# Nanobody edits against a helical surface of a NUDIX hydrolase

The surface this nanobody covers is a helical stretch near the C-terminus of a NUDIX hydrolase from Burkholderiaceae. It is acidic at one end, then runs through tyrosines and valine into a largely nonpolar patch of methionine, leucine and alanine.

Target sequence: MKERATVLCQRGDRILLVARPRARWVLPGGKPRRGETLRDAARRELTEETGIVCRAVRPLFQFAGGNKQHHVFVADIEASAIARPAQEIARCAWFDRQAIASIDCSRPTPFIVRRALKVLDDERYVMAYMEAMLLQAAA

Starting nanobody: QVQLQESGGGLVEAGGSLRLSCLGSGLISSLKFVGWFRQAPGKEREFVASILSGGSFLNYADSVKGRFTISRDNAKNTVYLQMSSLKPEDTAVYYCAGPRGGSDPVWGQGTQVTVSS

Predicted structure:
């Protein structure tokens, strides 16, 4: 099974997808070069495909889909980041999370996005709750 | 309704180890997450580590990364904090806590950890 670095970028409630000419939407990503870590491949592919230079990426999970093992990362990007298609990519667009189910995506993409958003939502809930707990303790 | 009780605190020399336990009086897994917090004299209570009920999303304060490990054992209804390479700066009362049903948190009573130099 081929390895793929697959990158989730959020800007507000929207998720970045890319597409080759006349192809289905996918998350940014690609396979690592020889000697390249999956983390480095995630950063490189995001920039090559969209022009976005992220501050960092961190791993979320792995997902087996199609003929690929997706190593899914979340990218930390500037709120003002602008995606522009480059290399083999003809289109970049930011989609509302609710719209993903109706978008013509590659088969694994909606499942990867749904799982990634669930993980990130749970993380945000925990962090917000802990902050509230600490504020109550200080009062 | 879950209540939490910490144990395992004590006096330890710098470089030493302790394991804290957070025991629930009801199912601790009913709390969406459990966190460890600490409060040193004259300071505000601060986050140390947390774990989701399913055992995922291990999160640590930068000051303890690589030295402390949070874990859970659902069969014993307990969440643990394994503390290693202890420093005098780790001296504090340690609390476990989590979200009670509704919006109010449940806190344990606390256990004292004192690290001597």
């Amino acid at each position: 099974m081929k390895e793929r670095a697959t990158v989730l970028c959020q800007r507000g409630d929207r998720i970045l997808l890319v597409a080759r000419p006349r192809a289905r939407w996918v998350l940014p990503g690609g396979k690592p070069r020889r000697g390249e870590t999956l983390r480095d491949a995630a950063r490189r592919e995001l920039t090559e495909e969209t022009g976005i230079v992220c501050r960092a990426v961190r791993p979320l999970f792995q997902f087996a889909g199609g003929n690929k093992q997706h190593h899914v990362f979340v990218a930390d990007i500037e709120a003002s980041a602008i995606a522009r298609p480059a290399q083999e990519i003809a289109r970049c667009a930011w989609f509302d999370r609710q719209a993903i189910a109706s978008i013509d995506c590659s088969r694994p993409t909606p499942f990867i996005v749904r799982r990634a958003l669930k993980v990130l939502d749970d993380e945000r809930y925990v962090m917000a709750y802990m902050e509230a707990m600490l504020l109550q303790a200080a009062a | 309704q879950v209540q939490l009780q910490e144990s395992g605190g004590g006096l330890v020399e710098a470089g030493g180890s302790l394991r804290l336990s957070c025991l629930g009086s009801g199912l601790i897994s009913s709390l969406k997450f459990v966190g460890w917090f600490r409060q040193a004299p004259g300071k505000e209570r601060e986050f140390v580590a947390s774990i989701l009920s399913g055992g995922s999303f291990l999160n640590y304060a930068d000051s303890v990364k690589g030295r402390f490990t949070i874990s859970r054992d659902n069969a014993k209804n307990t969440v643990y904090l394994q503390m290693s390479s202890l420093k005098p700066e780790d001296t504090a009362v340690y609390y476990c806590a989590g979200p009670r049903g509704g919006s109010d948190p449940v806190w344990g009573q606390g256990t004292q950890v004192t690290v001597s130099s």

Residues are numbered sequentially along each chain, without an antibody numbering scheme. All structures and binding effects here are computed, and experiments would be needed to confirm them.

In the starting model, the binder's K32 forms a salt bridge with target D122, and its F33 lies across target Y125, V126, Y129, M130 and M133. CDR2 sits by target E123 and V126, CDR3 by Y129, M133 and Q136, and the framework covers the patch from M130 to A137. Each step edits the parent, meaning the best design so far.

## 1. P105->G

P105->G in CDR3 makes predicted binding stronger and is carried forward. The proline rests against target M133 and Q136, whereas glycine only grazes M133. Nearby, binder G101 gains a backbone hydrogen bond to target Y129 and binder D104 a hydrogen bond to target Q136, although binder F57 loses target V126. Removing the proline ring probably frees the loop to settle against the helix.

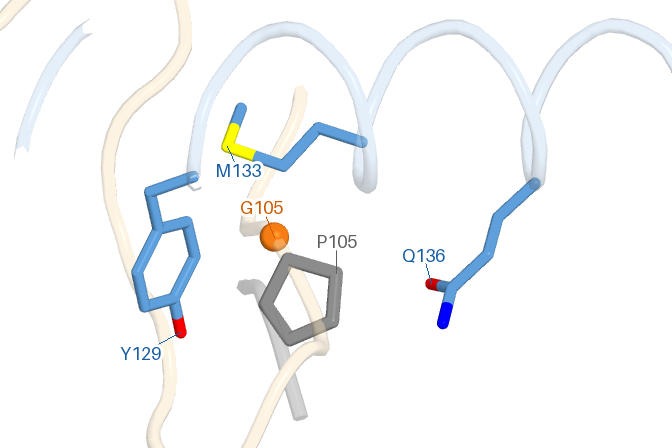
P105->G beside target Y129, M133 and Q136, with the old side chain gray, the new residue orange and the target's residues blue. In every panel, a dashed line is a polar contact in that particular model; only those that persist from model to model count as bonds in the text.

## 2. G98->L

G98->L in CDR3 is strongly disfavored by the calculation, and the parent stands. The glycine makes only glancing contact with target M133, and the leucine variant cannot be placed reliably on the target. There may be no room for a side chain, or the loop may need a conformation that suits glycine.

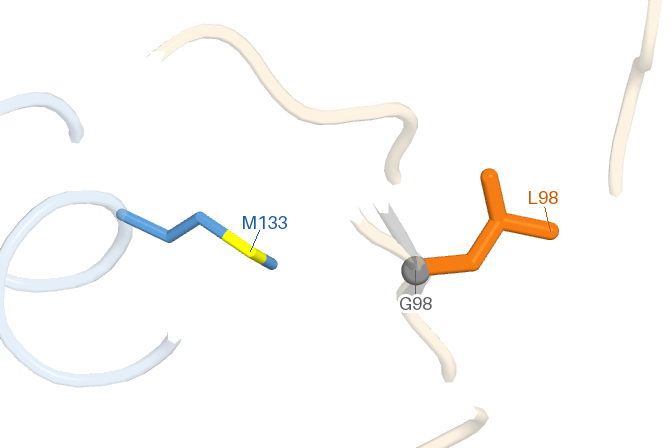
G98->L near target M133, with the variant superimposed on the parent's pose.

## 3. G105->N

With G105->N, predicted binding is weaker, so glycine stays. Asparagine makes more direct contact, leaning on target M133 and hydrogen-bonding to Q136, and the framework picks up target A137. However, binder G101 loses its bond to target Y129, and binder F33 and S50 come away from target M130. The local gains seem to cost a better fit elsewhere.

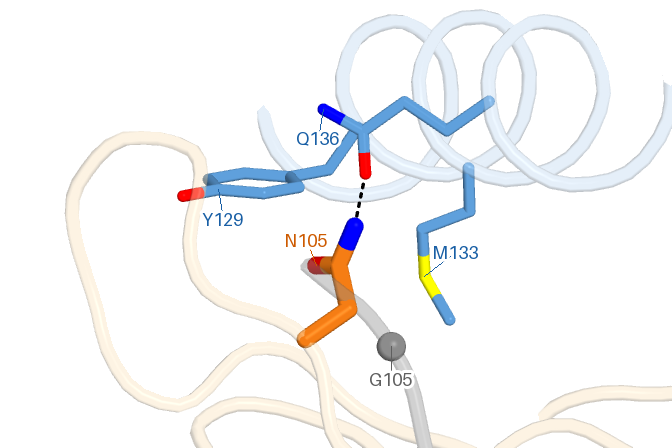
G105->N with target Y129, M133 and Q136.

## 4. G102->F/D104->N

The CDR3 pair G102->F/D104->N leaves predicted binding about the same and is not kept. In the parent, both residues make backbone hydrogen bonds to target Y129, and D104 also bonds to target Q136. Their replacements merely brush the helix, while binder K32 gains packing against target D122. The contacts do not readily explain why losing those bonds costs so little.

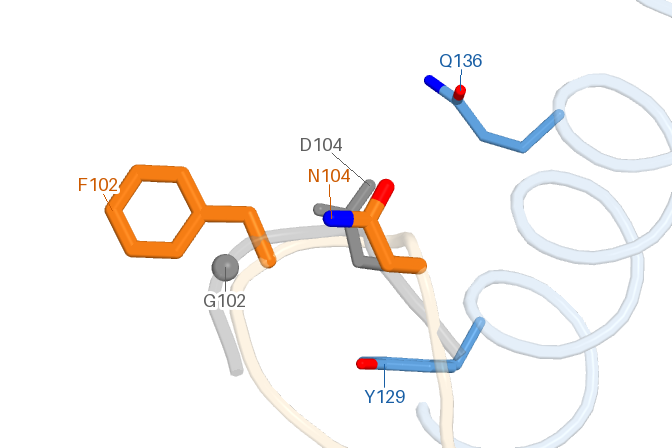
G102->F/D104->N with target Y129 and Q136.

## 5. L52->Y

L52->Y in CDR2 is expected to hurt binding badly and is dropped. Leucine sits against target V126, a natural pairing of aliphatic side chains. With tyrosine, no dependable binding geometry emerges, which suggests that the longer, rigid ring and its hydroxyl do not fit here.

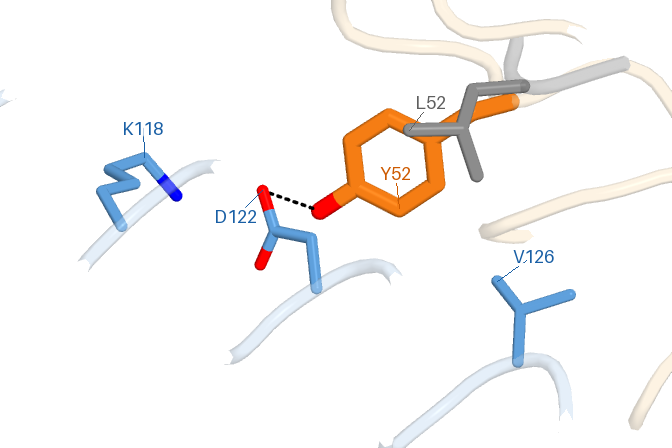
L52->Y with target K118, D122 and V126.

## 6. P99->G/G105->F

Together, P99->G/G105->F weaken predicted binding, and the parent is retained. Phenylalanine spreads over target Y129, A132, M133 and Q136, but glycine at 99 gives up most of the proline's contact with Y129. Binder F33, F37 and S50 all lose target M130. Neither edit can be blamed alone, though as in step 3, a side chain at 105 accompanies poorer coverage of M130.

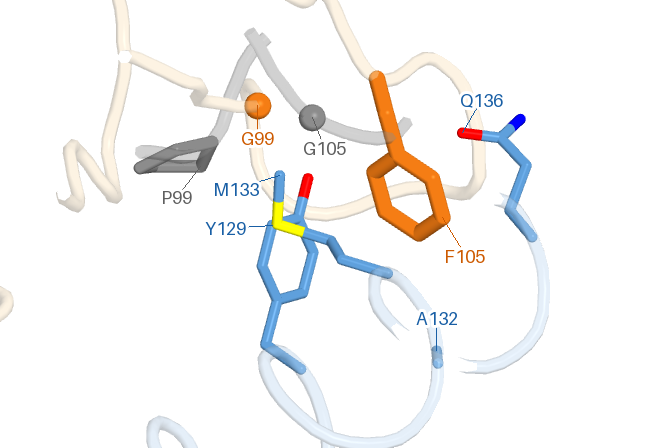
P99->G/G105->F with target Y129, A132, M133 and Q136.

## 7. F33->I/V106->L

The calculation favors F33->I/V106->L, and this variant becomes the parent. In CDR1, phenylalanine contacts target V126, Y129, M130 and M133, while the smaller isoleucine covers Y125, V126 and Y129. In CDR3, valine has no consistent target contact, and leucine just reaches M133.

The binder also shifts on the helix. Its G35 gains a backbone hydrogen bond to target Y129, its F37 trades target M130 for Y129, and its R45 moves from target L134 to A137. Removing the ring at 33 plausibly lets Y129 sit closer to the body of the nanobody, but the two edits are not tested separately.

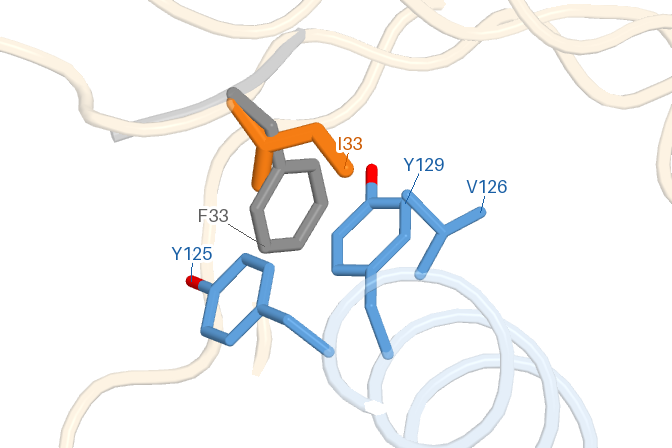
F33->I with target Y125, V126 and Y129, the old binder superimposed on the new pose.

## 8. L52->W

Predicted binding is far weaker with L52->W, so leucine remains. In the shifted pose, leucine nestles among target D122, Y125 and V126. The tryptophan variant yields no trustworthy complex, and as with tyrosine, a bulky ring probably overfills the space.

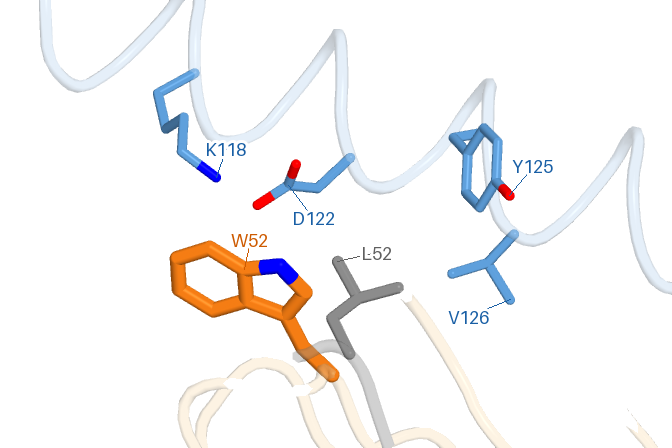
L52->W overlaid on the parent's pose, with target K118, D122, Y125 and V126.

## 9. N59->T

N59->T in CDR2 is expected to help, and it joins the parent. Both residues lie against target V126, so the contacts alone do not explain the gain. Threonine's methyl group may simply be a better neighbor for valine than a polar amide is.

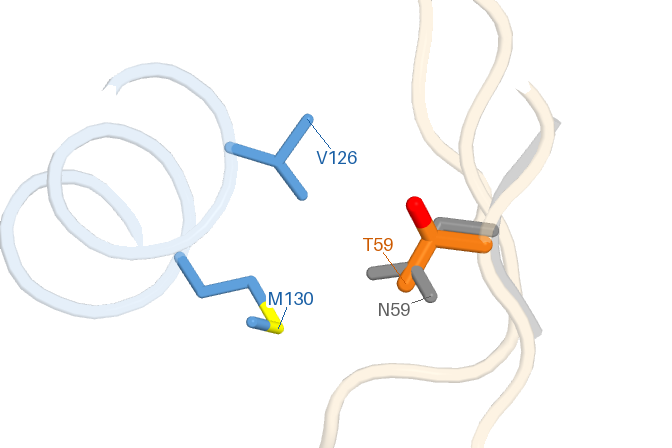
N59->T with target V126 and M130.

## 10. F57->R/T59->N

F57->R/T59->N makes predicted binding much weaker, and neither edit is kept. The parent's phenylalanine covers target D122, E123 and V126, and its threonine also meets V126. Arginine might seem suited to the two acids, yet the variant has no convincing placement. Losing the ring's flat packing surface may matter, but the pair also undoes step 9, so arginine's share is unknown.

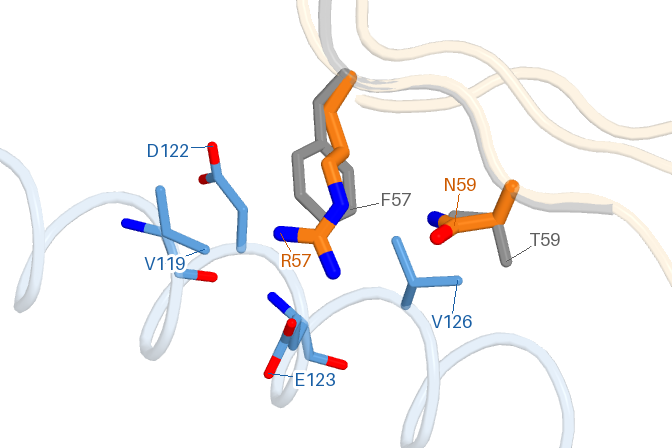
F57->R/T59->N overlaid on the parent's pose, with target V119, D122, E123 and V126.

## 11. L52->M

L52->M is roughly neutral in the calculation, and the parent keeps leucine. Methionine contacts the same target residues, D122, Y125 and V126, while binder I33 firms up its contact with V126. A flexible, nonpolar chain of similar volume apparently fits where the aromatic rings do not.

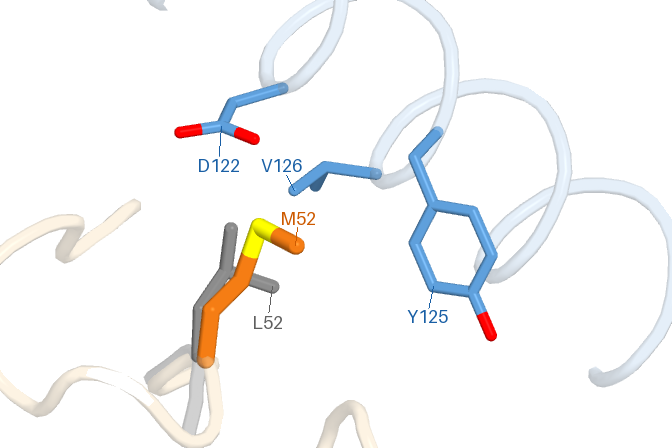
L52->M with target D122, Y125 and V126.

## 12. L52->N

The calculation heavily disfavors L52->N, which is discarded. Leucine's contacts with target D122, Y125 and V126 give way to a complex too uncertain to interpret. Asparagine is no larger than leucine, so crowding cannot account for every loss here. The position seems to need nonpolar character as well as moderate size.

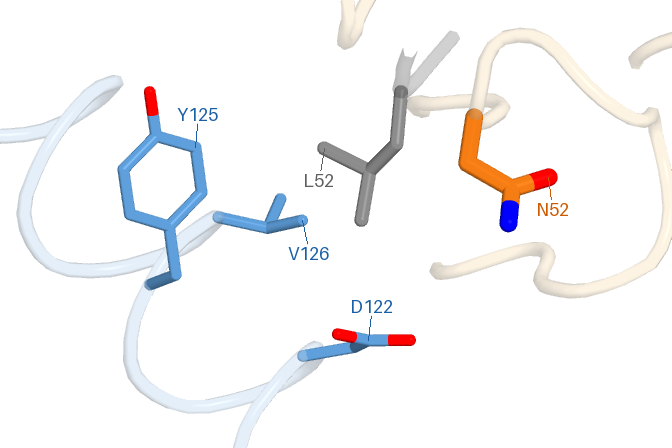
L52->N with target D122, Y125 and V126.

## 13. L106->M

L106->M makes no appreciable difference to predicted binding, and leucine is retained. Either side chain only skims target M133. The position lies at the margin of the interface, which probably explains its tolerance of this conservative swap.

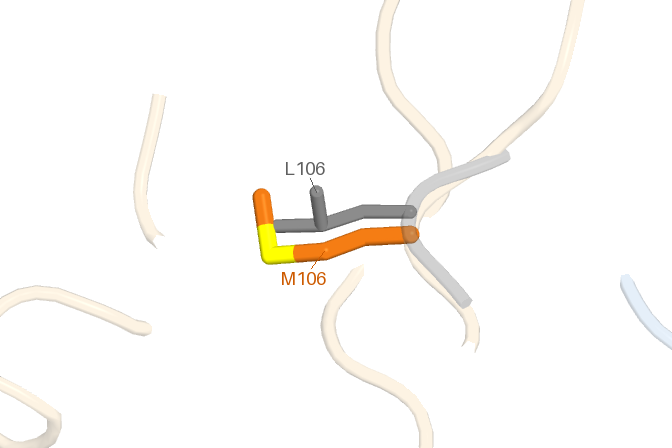
L106->M, with no target residue near enough to be drawn.

## 14. S50->W

With S50->W in CDR2, predicted binding falls sharply, so serine stays. Serine lightly touches target V126, and the tryptophan variant finds no well-defined position on the target. Light contact need not mean spare room: the large ring may hold the helix away from the binder.

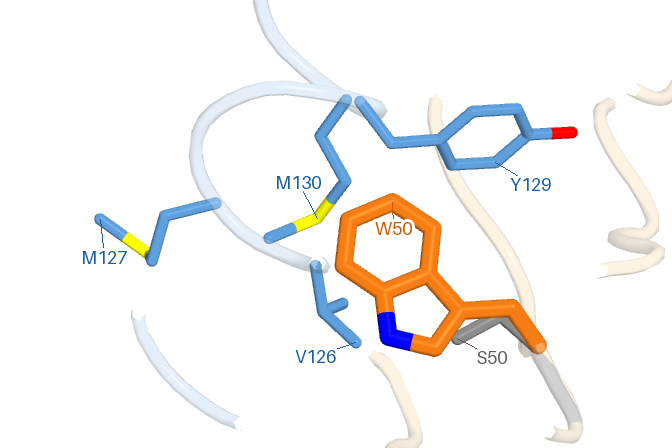
S50->W overlaid on the parent's pose, with target V126, M127, Y129 and M130.

## 15. R100->I

R100->I in CDR3 is expected neither to help nor to hurt, and is not adopted. Isoleucine sits snugly against target A132, M133 and Q136, which arginine only grazes. Binder G98 gains a backbone hydrogen bond to target Y129, while binder G105 loses one to target Q136. These changes may offset each other.

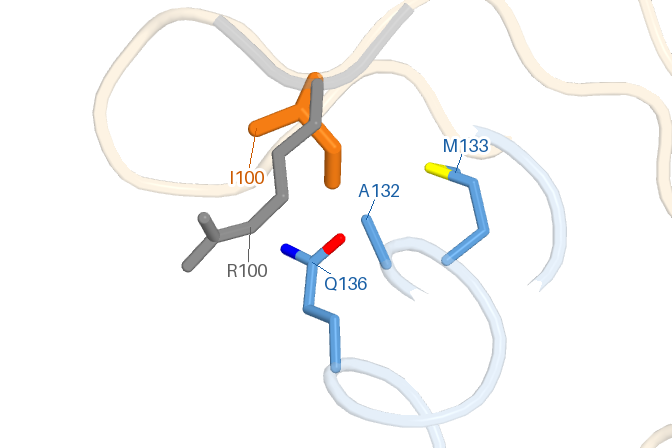
R100->I with target A132, M133 and Q136.

## 16. G35->M

G35->M in CDR1 gives far weaker predicted binding, and glycine is kept. Methionine makes side-chain contact with target Y129 and M130, but the backbone hydrogen bond from position 35 to Y129 disappears. Y129 also loses its bond to the backbone of binder A97 and its contact with binder F37, and binder G105 loses its bond to target Q136. The added side chain likely takes up space that the tyrosine needs.

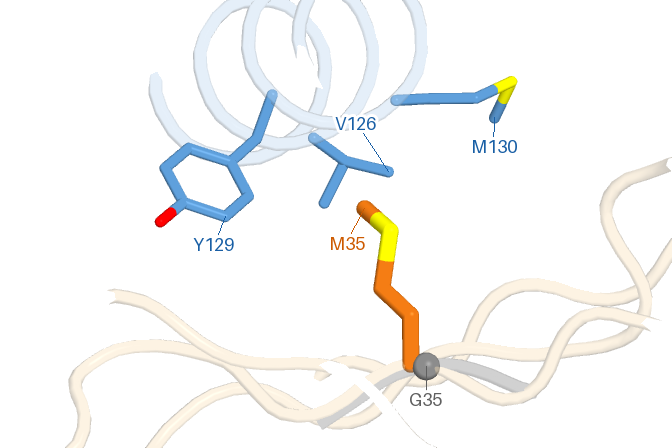
G35->M with target V126, Y129 and M130.

## The resulting design

The best design is the parent from step 9, which carries F33->I/N59->T/P105->G/V106->L. Its predicted binding is far stronger than that of the starting nanobody, although the modelled interface is only moderately certain.

Final sequence: QVQLQESGGGLVEAGGSLRLSCLGSGLISSLKIVGWFRQAPGKEREFVASILSGGSFLTYADSVKGRFTISRDNAKNTVYLQMSSLKPEDTAVYYCAGPRGGSDGLWGQGTQVTVSS

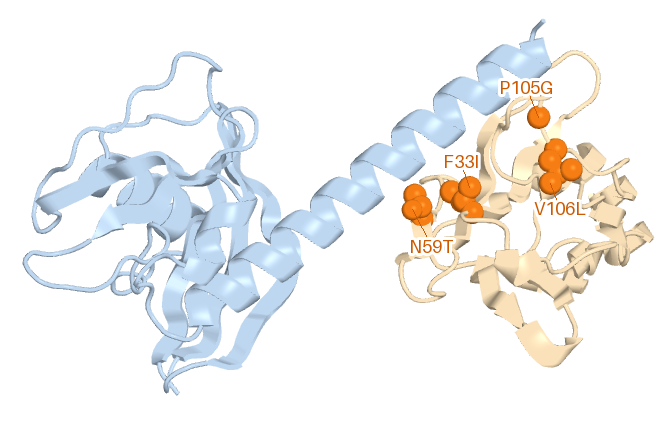
The whole final complex, with the target pale blue, the binder pale orange and the side chains that differ from the start as orange spheres.

## What this target wants from a binder

The predictions favor a binder that makes room for target Y129. In the final model, this tyrosine hydrogen-bonds to the backbone of binder G35 and A97 and is flanked by binder I33 and F37. Glycine is preferred over the alternatives tried at binder positions 35, 98 and 105. Isoleucine at 33 is favored together with leucine at 106, where methionine does about as well.

Around target D122, E123, Y125 and V126, the calculation favors mostly nonpolar packing despite the acids. On the binder, that means leucine or methionine at 52 and threonine at 59, with F57 retained and K32 lying against target Y125. Farther along, the binder's framework residues F37, R45, F47 and W107 cover target M130, M133, L134 and A137, though no edit tests them.

The predictions argue against large aromatics or asparagine at binder position 52, bulk at 35, 50 or 98, and arginine at 57 combined with asparagine at 59. Extra side-chain contact from CDR3 brings no predicted gain in the variants where the binder also loses backbone hydrogen bonds or coverage of target M130.